A phenylalanine in a surface loop is the most distinctive residue of this site on ferrous iron transport protein A, a bacterial protein. The binder is a nanobody, numbered sequentially along its chain. All effects described here come from computed structures and may not hold for real binding.

Target: MVIENKDLKSDSKPRTVAEMGCGECATICKLSGEHLGQNSPCIKLLELGFTPGQLVTIIAKSPFQDPVAVCVRGTVIALRKQEAECIQV

Starting nanobody: EVQLLESGGGLVQPGGSLRLSCAASGRTSSIGIMGWFRQAPGKGREFVATIYWSDGSTYYGDSVKGRFTISRDNSKNTAYLQMNSLRAEDTAVYYCAAEALRKIPGGYYPLGSYWGQGTQVTVSS

Predicted complex (target, then binder):
């Protein structure tokens, strides 16, 4: 099953890894760091394996919604909320 | 394990102030986040405030931003919530929560959370 990768989702704000619940899996659409300006972690995230088309699964999530641990490419990687907000799904 | 003990709740008039404390004891060395949630009667648990041990950064729920301040005393493993300009809508049971963390690639893995028994805050109208 291939999920269509469009910039236009439903609402005025694209869904990101930050909104995903524990155990949820989704396909990465793109990375965008505009909400962080020049401090964007997008290059770091790409190097860690968060690339368009890649599956990402939420492994553990703090009740404070930060941090979150995700599985990507078979590796568990921790994300802060601001980093997770850069990964559109 | 980790035990959390809240104190400082009580009855206060609108516009008044209270200071809550949450003391952590037990195996506290892995605790990397402390904070507060609240639950009013008939409502779900609402995020109030959090503080990170690693860098001291703080975050607030929209309904309390500007009125509440979270702080910590690392030597006592204690978080404090200063609540100012209290309103009737702030009436709730306030729960301290803590998250144990472990270092992994990219940051910290949330190992599990601990919760206090809750302390009642009542703002009388």
């Amino acid at each position: 099953m291939v999920i269509e990768n469009k910039d236009l989702k439903s609402d005025s704000k694209p869904r990101t890894v930050a909104e995903m619940g524990c155990g949820e899996c989704a396909t990465i659409c793109k990375l965008s760091g505009e909400h962080l300006g020049q401090n964007s972690p997008c290059i770091k995230l790409l190097e860690l394996g968060f690339t368009p088309g890649q599956l990402v699964t939420i492994i553990a999530k703090s009740p404070f919604q930060d941090p979150v641990a995700v599985c990507v490419r078979g590796t568990v990687i921790a994300l802060r909320k601001q980093e997770a907000e850069c990964i559109q799904v | 394990e980790v035990q959390l003990l809240e104190s400082g709740g009580g009855l206060v008039q609108p516009g008044g102030s209270l200071r809550l404390s949450c003391a952590a004891s037990g195996r506290t060395s892995s605790i990397g986040i402390m904070g507060w949630f609240r639950q009013a009667p008939g409502k779900g648990r609402e995020f109030v405030a959090t503080i990170y041990w690693s860098d001291g950064s703080t975050y607030y729920g929209d309904s309390v931003k500007g009125r509440f301040t979270i702080s910590r005393d690392n030597s006592k493993n204690t978080a404090y919530l200063q609540m100012n300009s209290l309103r009737a809508e702030d009436t709730a049971v306030y729960y301290c929560a803590a998250e144990a963390l472990r270092k992994i690639p990219g940051g910290y893995y949330p190992l599990g959370s601990y919760w206090g028994q809750g302390t009642q805050v009542t703002v009388s109208s």

At the start, the target's Phe64 lies among the binder's Ile33, Phe37, Phe47, Thr50, Ala97 and Glu99. CDR2 meets the target's Asp66 and Arg80, while CDR3 covers the strands that carry Ile59, Ala69 and Val76. Each trial changes the binder and is compared with the reference, the best design so far.

Trial 1 makes Gly107Leu + Tyr108Phe in CDR3, and predicted binding is greatly reduced. Both original residues only graze the target near Ala78, yet the variant has no reliable pose. The loop may need glycine's flexibility or tyrosine's hydroxyl to hold its shape.

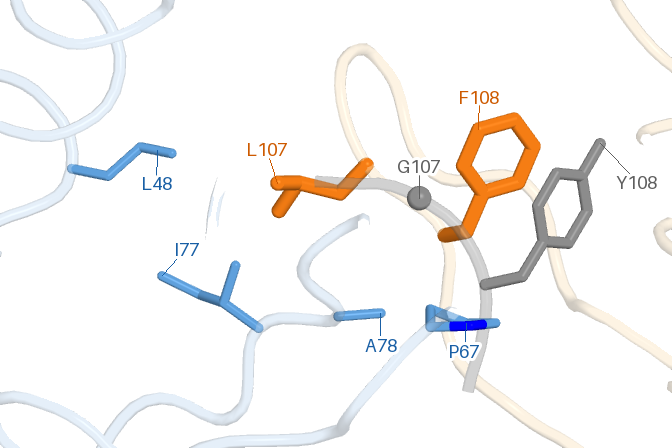
Gly107Leu + Tyr108Phe near the target's Pro67, Ile77 and Ala78, with old side chains gray, new ones orange and target residues blue. Here and below, any dashes link polar atoms that lie close in one sampled model; the text goes by what most predictions agree on, which may be fewer bonds.

Trial 2, Thr50Trp in CDR2, improves predicted binding. Threonine packs against the target's Phe64, whereas the larger indole also reaches Asp66. That added coverage apparently outweighs the packing lost between the binder's Tyr52 and Asp66, and between its Glu99 and Phe64. This design becomes the reference.

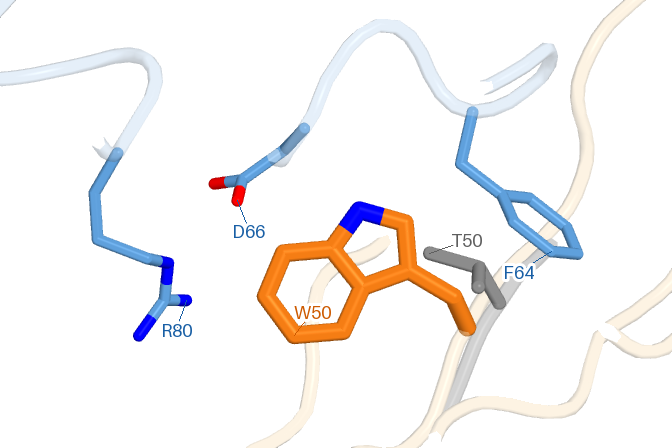
Thr50Trp with the target's Phe64, Asp66 and Arg80.

With Trp50Thr + Ala97Ser in trial 3, predicted binding falls sharply. Both new residues still touch the target's Phe64, but position 50 no longer reaches Asp66, and the binder's Tyr52 loses a hydrogen bond to Arg80. The fall exceeds the gain just reversed, suggesting that a polar serine in CDR3 also suits the phenyl ring poorly.

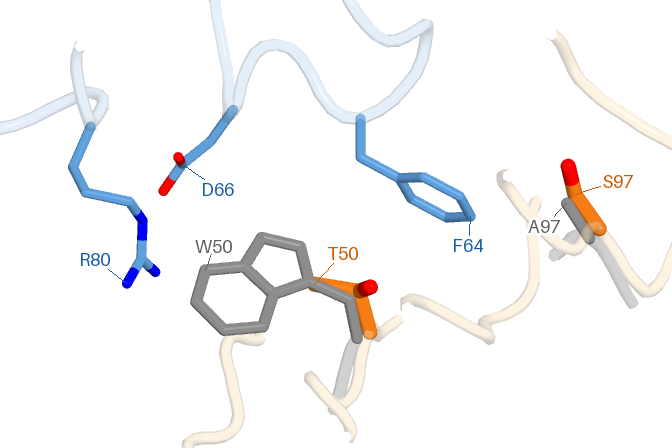
Trp50Thr + Ala97Ser with the target's Phe64, Asp66 and Arg80.

Trial 4 combines Ser57Arg in CDR2 with Gly106Phe in CDR3, and predicted binding is much reduced. The serine lies at the edge of the target's Arg80, and the glycine skims Ile77 and Ala78. The variant cannot be placed with confidence, perhaps because two arginines repel or the new ring crowds the strand.

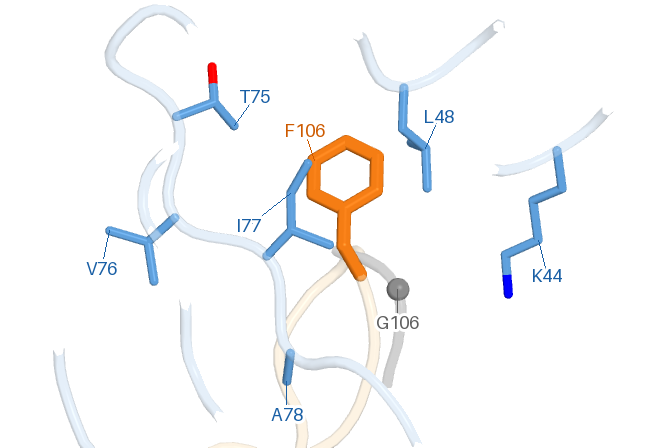
Gly106Phe near the target's Leu48, Ile77 and Ala78.

In trial 5, Trp50Met + Gly107Ala causes a large drop in predicted binding, leaving no dependable pose. Methionine may not replace the indole's packing on the target's Phe64 and Asp66, or even a methyl group at 107 may disturb CDR3.

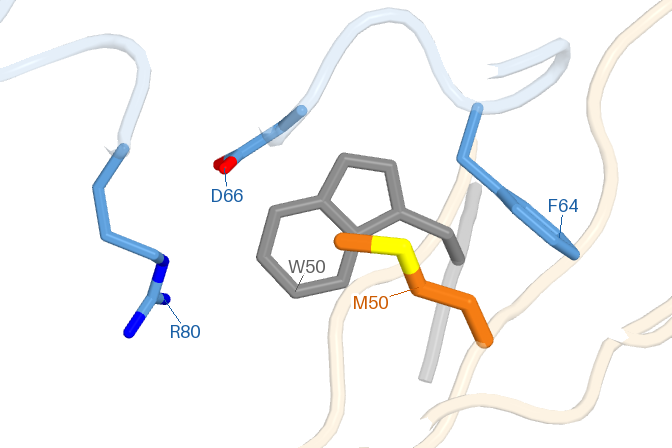
Trp50Met with the target's Phe64, Asp66 and Arg80.

Trial 6 tests Ile104Thr + Gly107Val, and predicted binding is strongly reduced. Isoleucine packs on the target's Val76, Ile77 and Ala78, a nonpolar stretch less suited to threonine. The pose is now uncertain, as with every replacement of Gly107, although each comes with a second change.

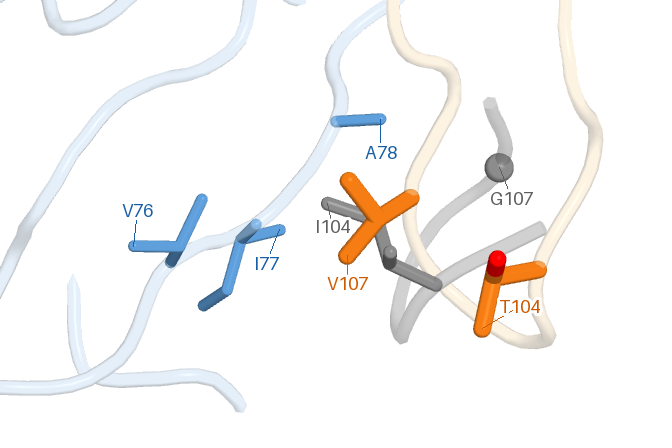
Ile104Thr + Gly107Val beside the target's Val76, Ile77 and Ala78.

Glu99Phe + Ile104Val, in trial 7, lowers predicted binding steeply. No credible pose emerges. A rigid ring may not fit where glutamate lies against the target's Ser62, and the shorter valine may cover the Val76 strand less well.

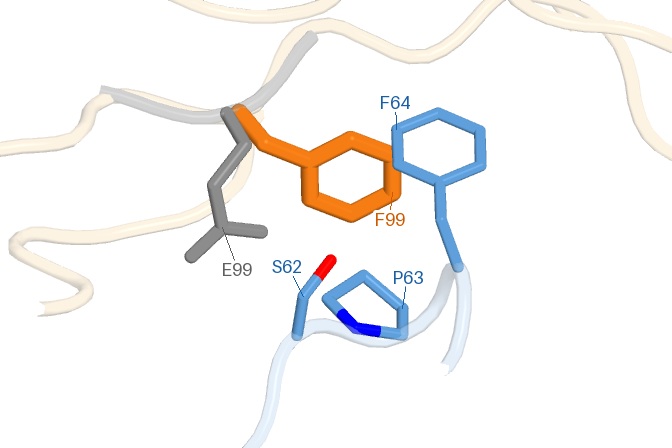
Glu99Phe, laid onto the earlier design's pose, with the target's Ser62, Pro63 and Phe64.

Trial 8 introduces Tyr59Asp + Ser113Asp, and predicted binding is essentially unchanged. In CDR2, position 59 gives up only a glancing contact with the target's Lys81. In CDR3, Asp113 packs on the target's Pro63 as serine does. Both positions seem to tolerate charge, and the Thr50Trp design remains the reference.

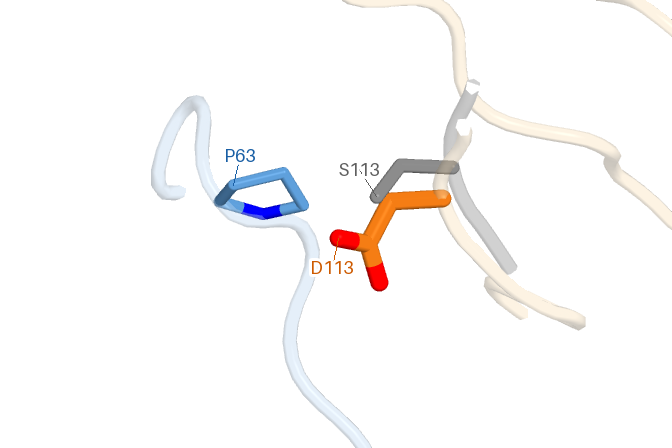
Ser113Asp beside the target's Pro63.

Trial 9, Tyr52Ala + Pro105Ala, greatly reduces predicted binding and leaves the pose unresolved. Alanine cannot reproduce the tyrosine's hydrogen bonds to the target's Asp66 and Arg80. Pro105 bonds to the target's Ala78 through its backbone, which alanine could also do, but the proline ring may help hold that backbone in place.

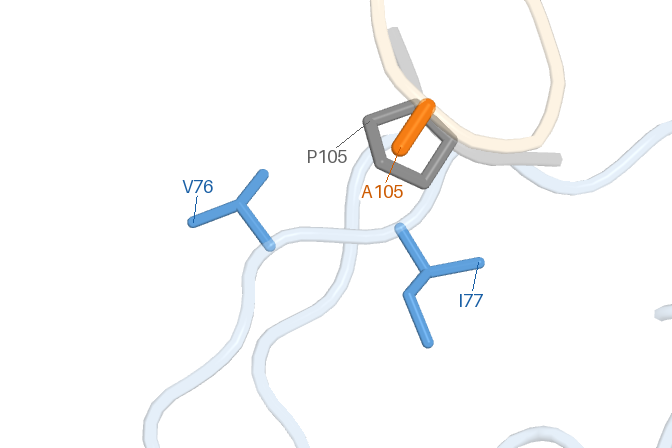
Pro105Ala near the target's Val76 and Ile77.

For Gly106Leu + Tyr109Asn in trial 10, predicted binding is far lower, with no trustworthy pose. Tyr109 spreads across the target's Ile59, Ala60, Ala69 and Val76, a hydrophobic patch that a small amide would cover poorly. Leucine's share in the loss cannot be separated.

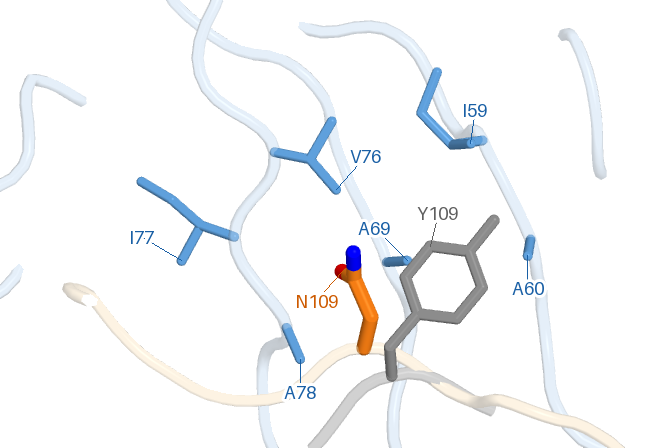
Tyr109Asn with the target's Ile59, Ala60, Ala69 and Val76.

Trial 11 pairs Ser57Asp with Tyr109His, and predicted binding is markedly reduced. Aspartate might complement the target's nearby Arg80, but no settled pose supports this. Histidine is smaller and more polar than tyrosine, so it may be inadequate for the same hydrophobic patch.

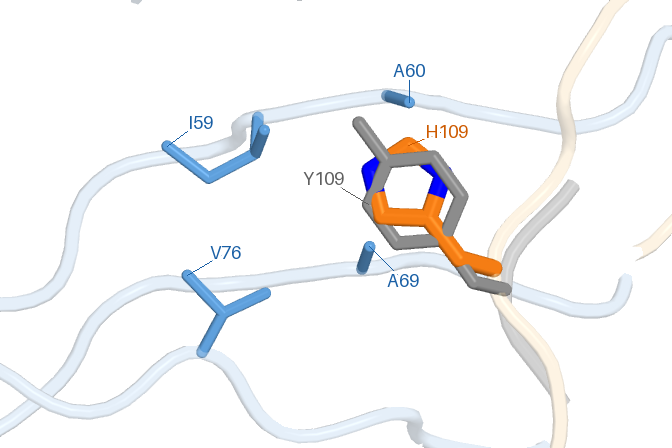
Tyr109His with the target's Ile59, Ala60, Ala69 and Val76.

In trial 12, Gly106Asp brings a large reduction in predicted binding. Glycine only brushes the target's Lys44, Ile77, Ala78 and Glu83, and the variant has no reliable placement. These faint contacts do not explain the loss.

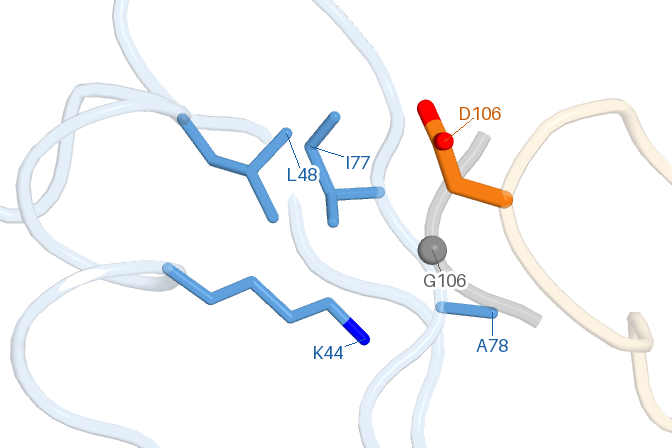
Gly106Asp near the target's Lys44, Leu48, Ile77 and Ala78.

Trial 13 makes Trp50Glu + Gly106Asp, and predicted binding is improved. Glu50 keeps the packing on the target's Phe64 and hydrogen-bonds to the backbone of Gln65, despite lying near the like charge of Asp66. Asp106 packs on the target's Ile77 and takes over the backbone bond to Ala78 from Pro105, while the binder's Ile104 retains only Val76. The binder's Ser57 also gains a hydrogen bond to Arg80.

Only position 50 distinguishes this variant from the previous one, so glutamate there apparently permits an arrangement that accommodates Asp106. Both changes enter the reference.

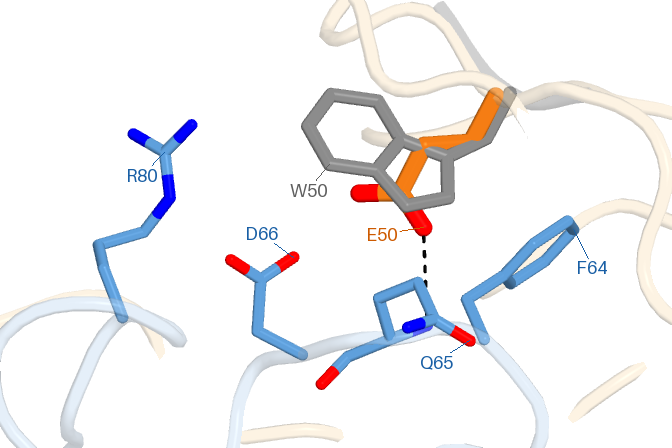
Trp50Glu with the target's Phe64, Gln65, Asp66 and Arg80.

Glu50Arg + Tyr52Asn, in trial 14, reduces predicted binding severely, and no convincing pose remains. Arginine might seem a natural partner for the target's Asp66, but it cannot accept a hydrogen bond from the Gln65 backbone as glutamate can. Asparagine also lacks the ring that packs on Asp66 and Arg80. Either loss could be responsible.

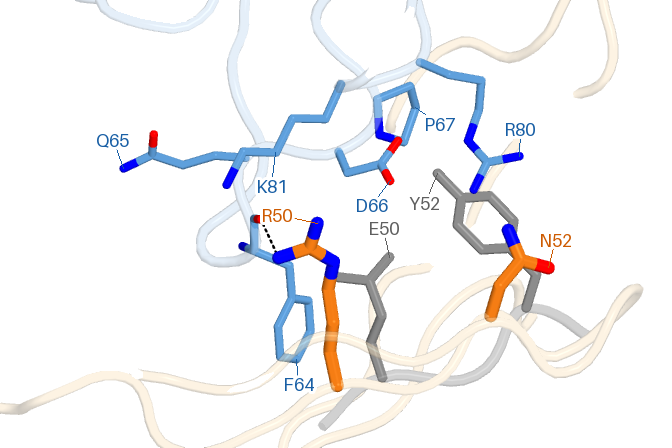
Glu50Arg + Tyr52Asn with the target's Phe64, Gln65, Asp66 and Arg80.

Trial 15 makes Tyr109Val, and predicted binding drops greatly. Valine keeps contact with the target's Ala69 but misses Ile59, Ala60 and Val76, and the binder's Asp106 stops packing on Ile77. Hydrophobicity alone seems insufficient without the ring's reach, which also fits the asparagine and histidine results.

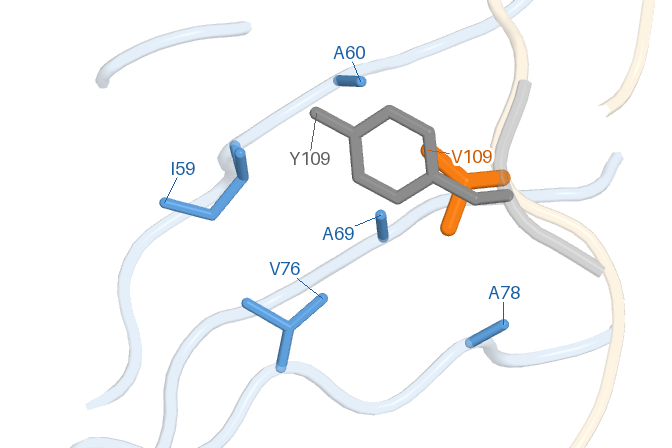
Tyr109Val with the target's Ile59, Ala60, Ala69 and Val76.

With Ile104Leu in trial 16, predicted binding is substantially reduced. Leucine leaves the target's Val76 and merely grazes Ala78. The binder also loses the backbone bond from Asp106 to Ala78 and a hydrogen bond that its Tyr59 makes to Asp66 in the reference. Since the two side chains are isomers, shape is the likely cause.

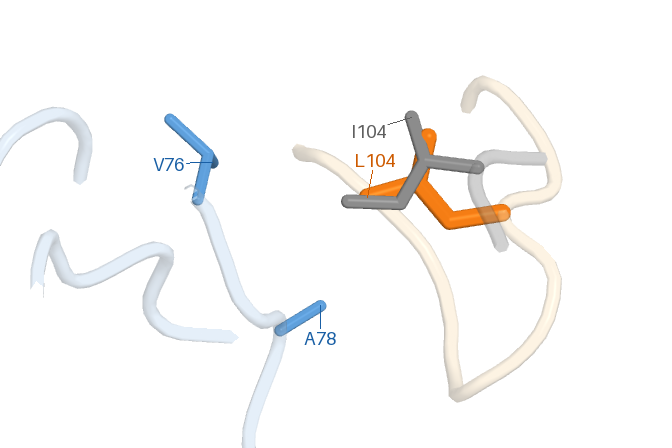
Ile104Leu beside the target's Val76 and Ala78.

Trial 17 combines Tyr52Trp + Tyr59Gly, and predicted binding improves. Trp52 keeps a hydrogen bond to the target's Asp66 and packs on Asp66, Arg80 and now Pro67, though the hydrogen bond to Arg80 is gone. Gly59 gives up tyrosine's contacts with Asp66 and only skims Gln65. Broader indole packing or extra room in CDR2 could explain the gain, and both changes are kept.

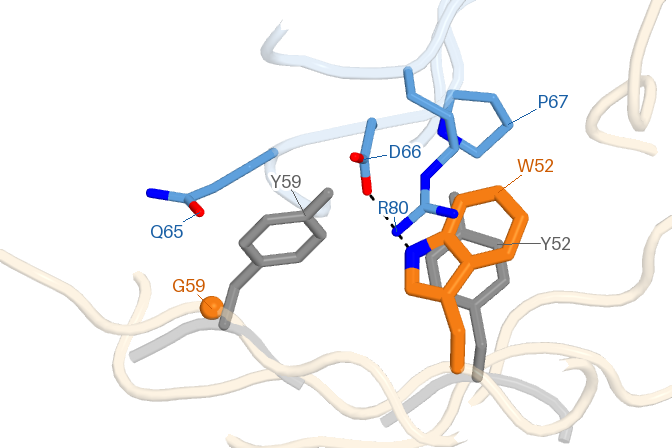
Tyr52Trp + Tyr59Gly with the target's Gln65, Asp66, Pro67 and Arg80.

This is the best design overall, carrying Thr50Glu + Tyr52Trp + Tyr59Gly + Gly106Asp. Its predicted binding is greatly improved over the start, and its interface is modelled with confidence.

Final nanobody: EVQLLESGGGLVQPGGSLRLSCAASGRTSSIGIMGWFRQAPGKGREFVAEIWWSDGSTGYGDSVKGRFTISRDNSKNTAYLQMNSLRAEDTAVYYCAAEALRKIPDGYYPLGSYWGQGTQVTVSS

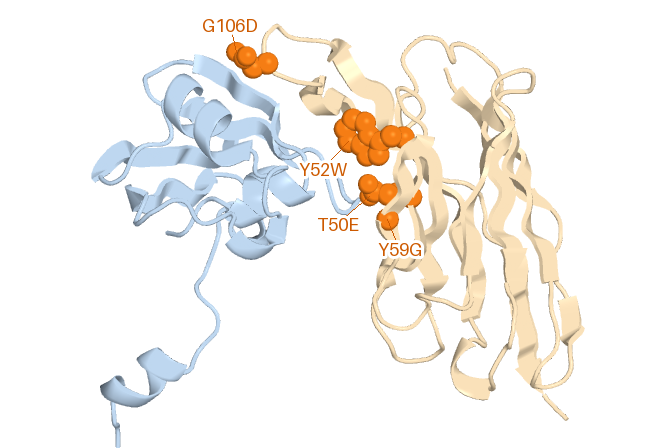
The final complex, with the target pale blue, the binder pale orange and side chains that differ from the start as orange spheres.

The predictions favor a binder that surrounds the target's Pro63 and Phe64 with largely nonpolar residues, including Ile33, Phe37, Phe47, Ala97 and Trp115. In CDR2, they favor glutamate at 50 to bond with the target's Gln65 backbone and a large aromatic hydrogen-bond donor at 52 to span Asp66 and Arg80. The binder's Asp55 and Ser57 complete this region with a salt bridge and a hydrogen bond to Arg80.

In CDR3, the favored residues are tyrosine at 109 for the target's hydrophobic patch and isoleucine at 104 for Val76, along with a backbone bond to Ala78. Asp106 supplies that bond alongside Glu50 but fares poorly with Trp50. The predictions argue against shrinking the binder's residue 109 or reshaping 104 and, less certainly because the changes are paired, against shrinking 52 or replacing Gly107.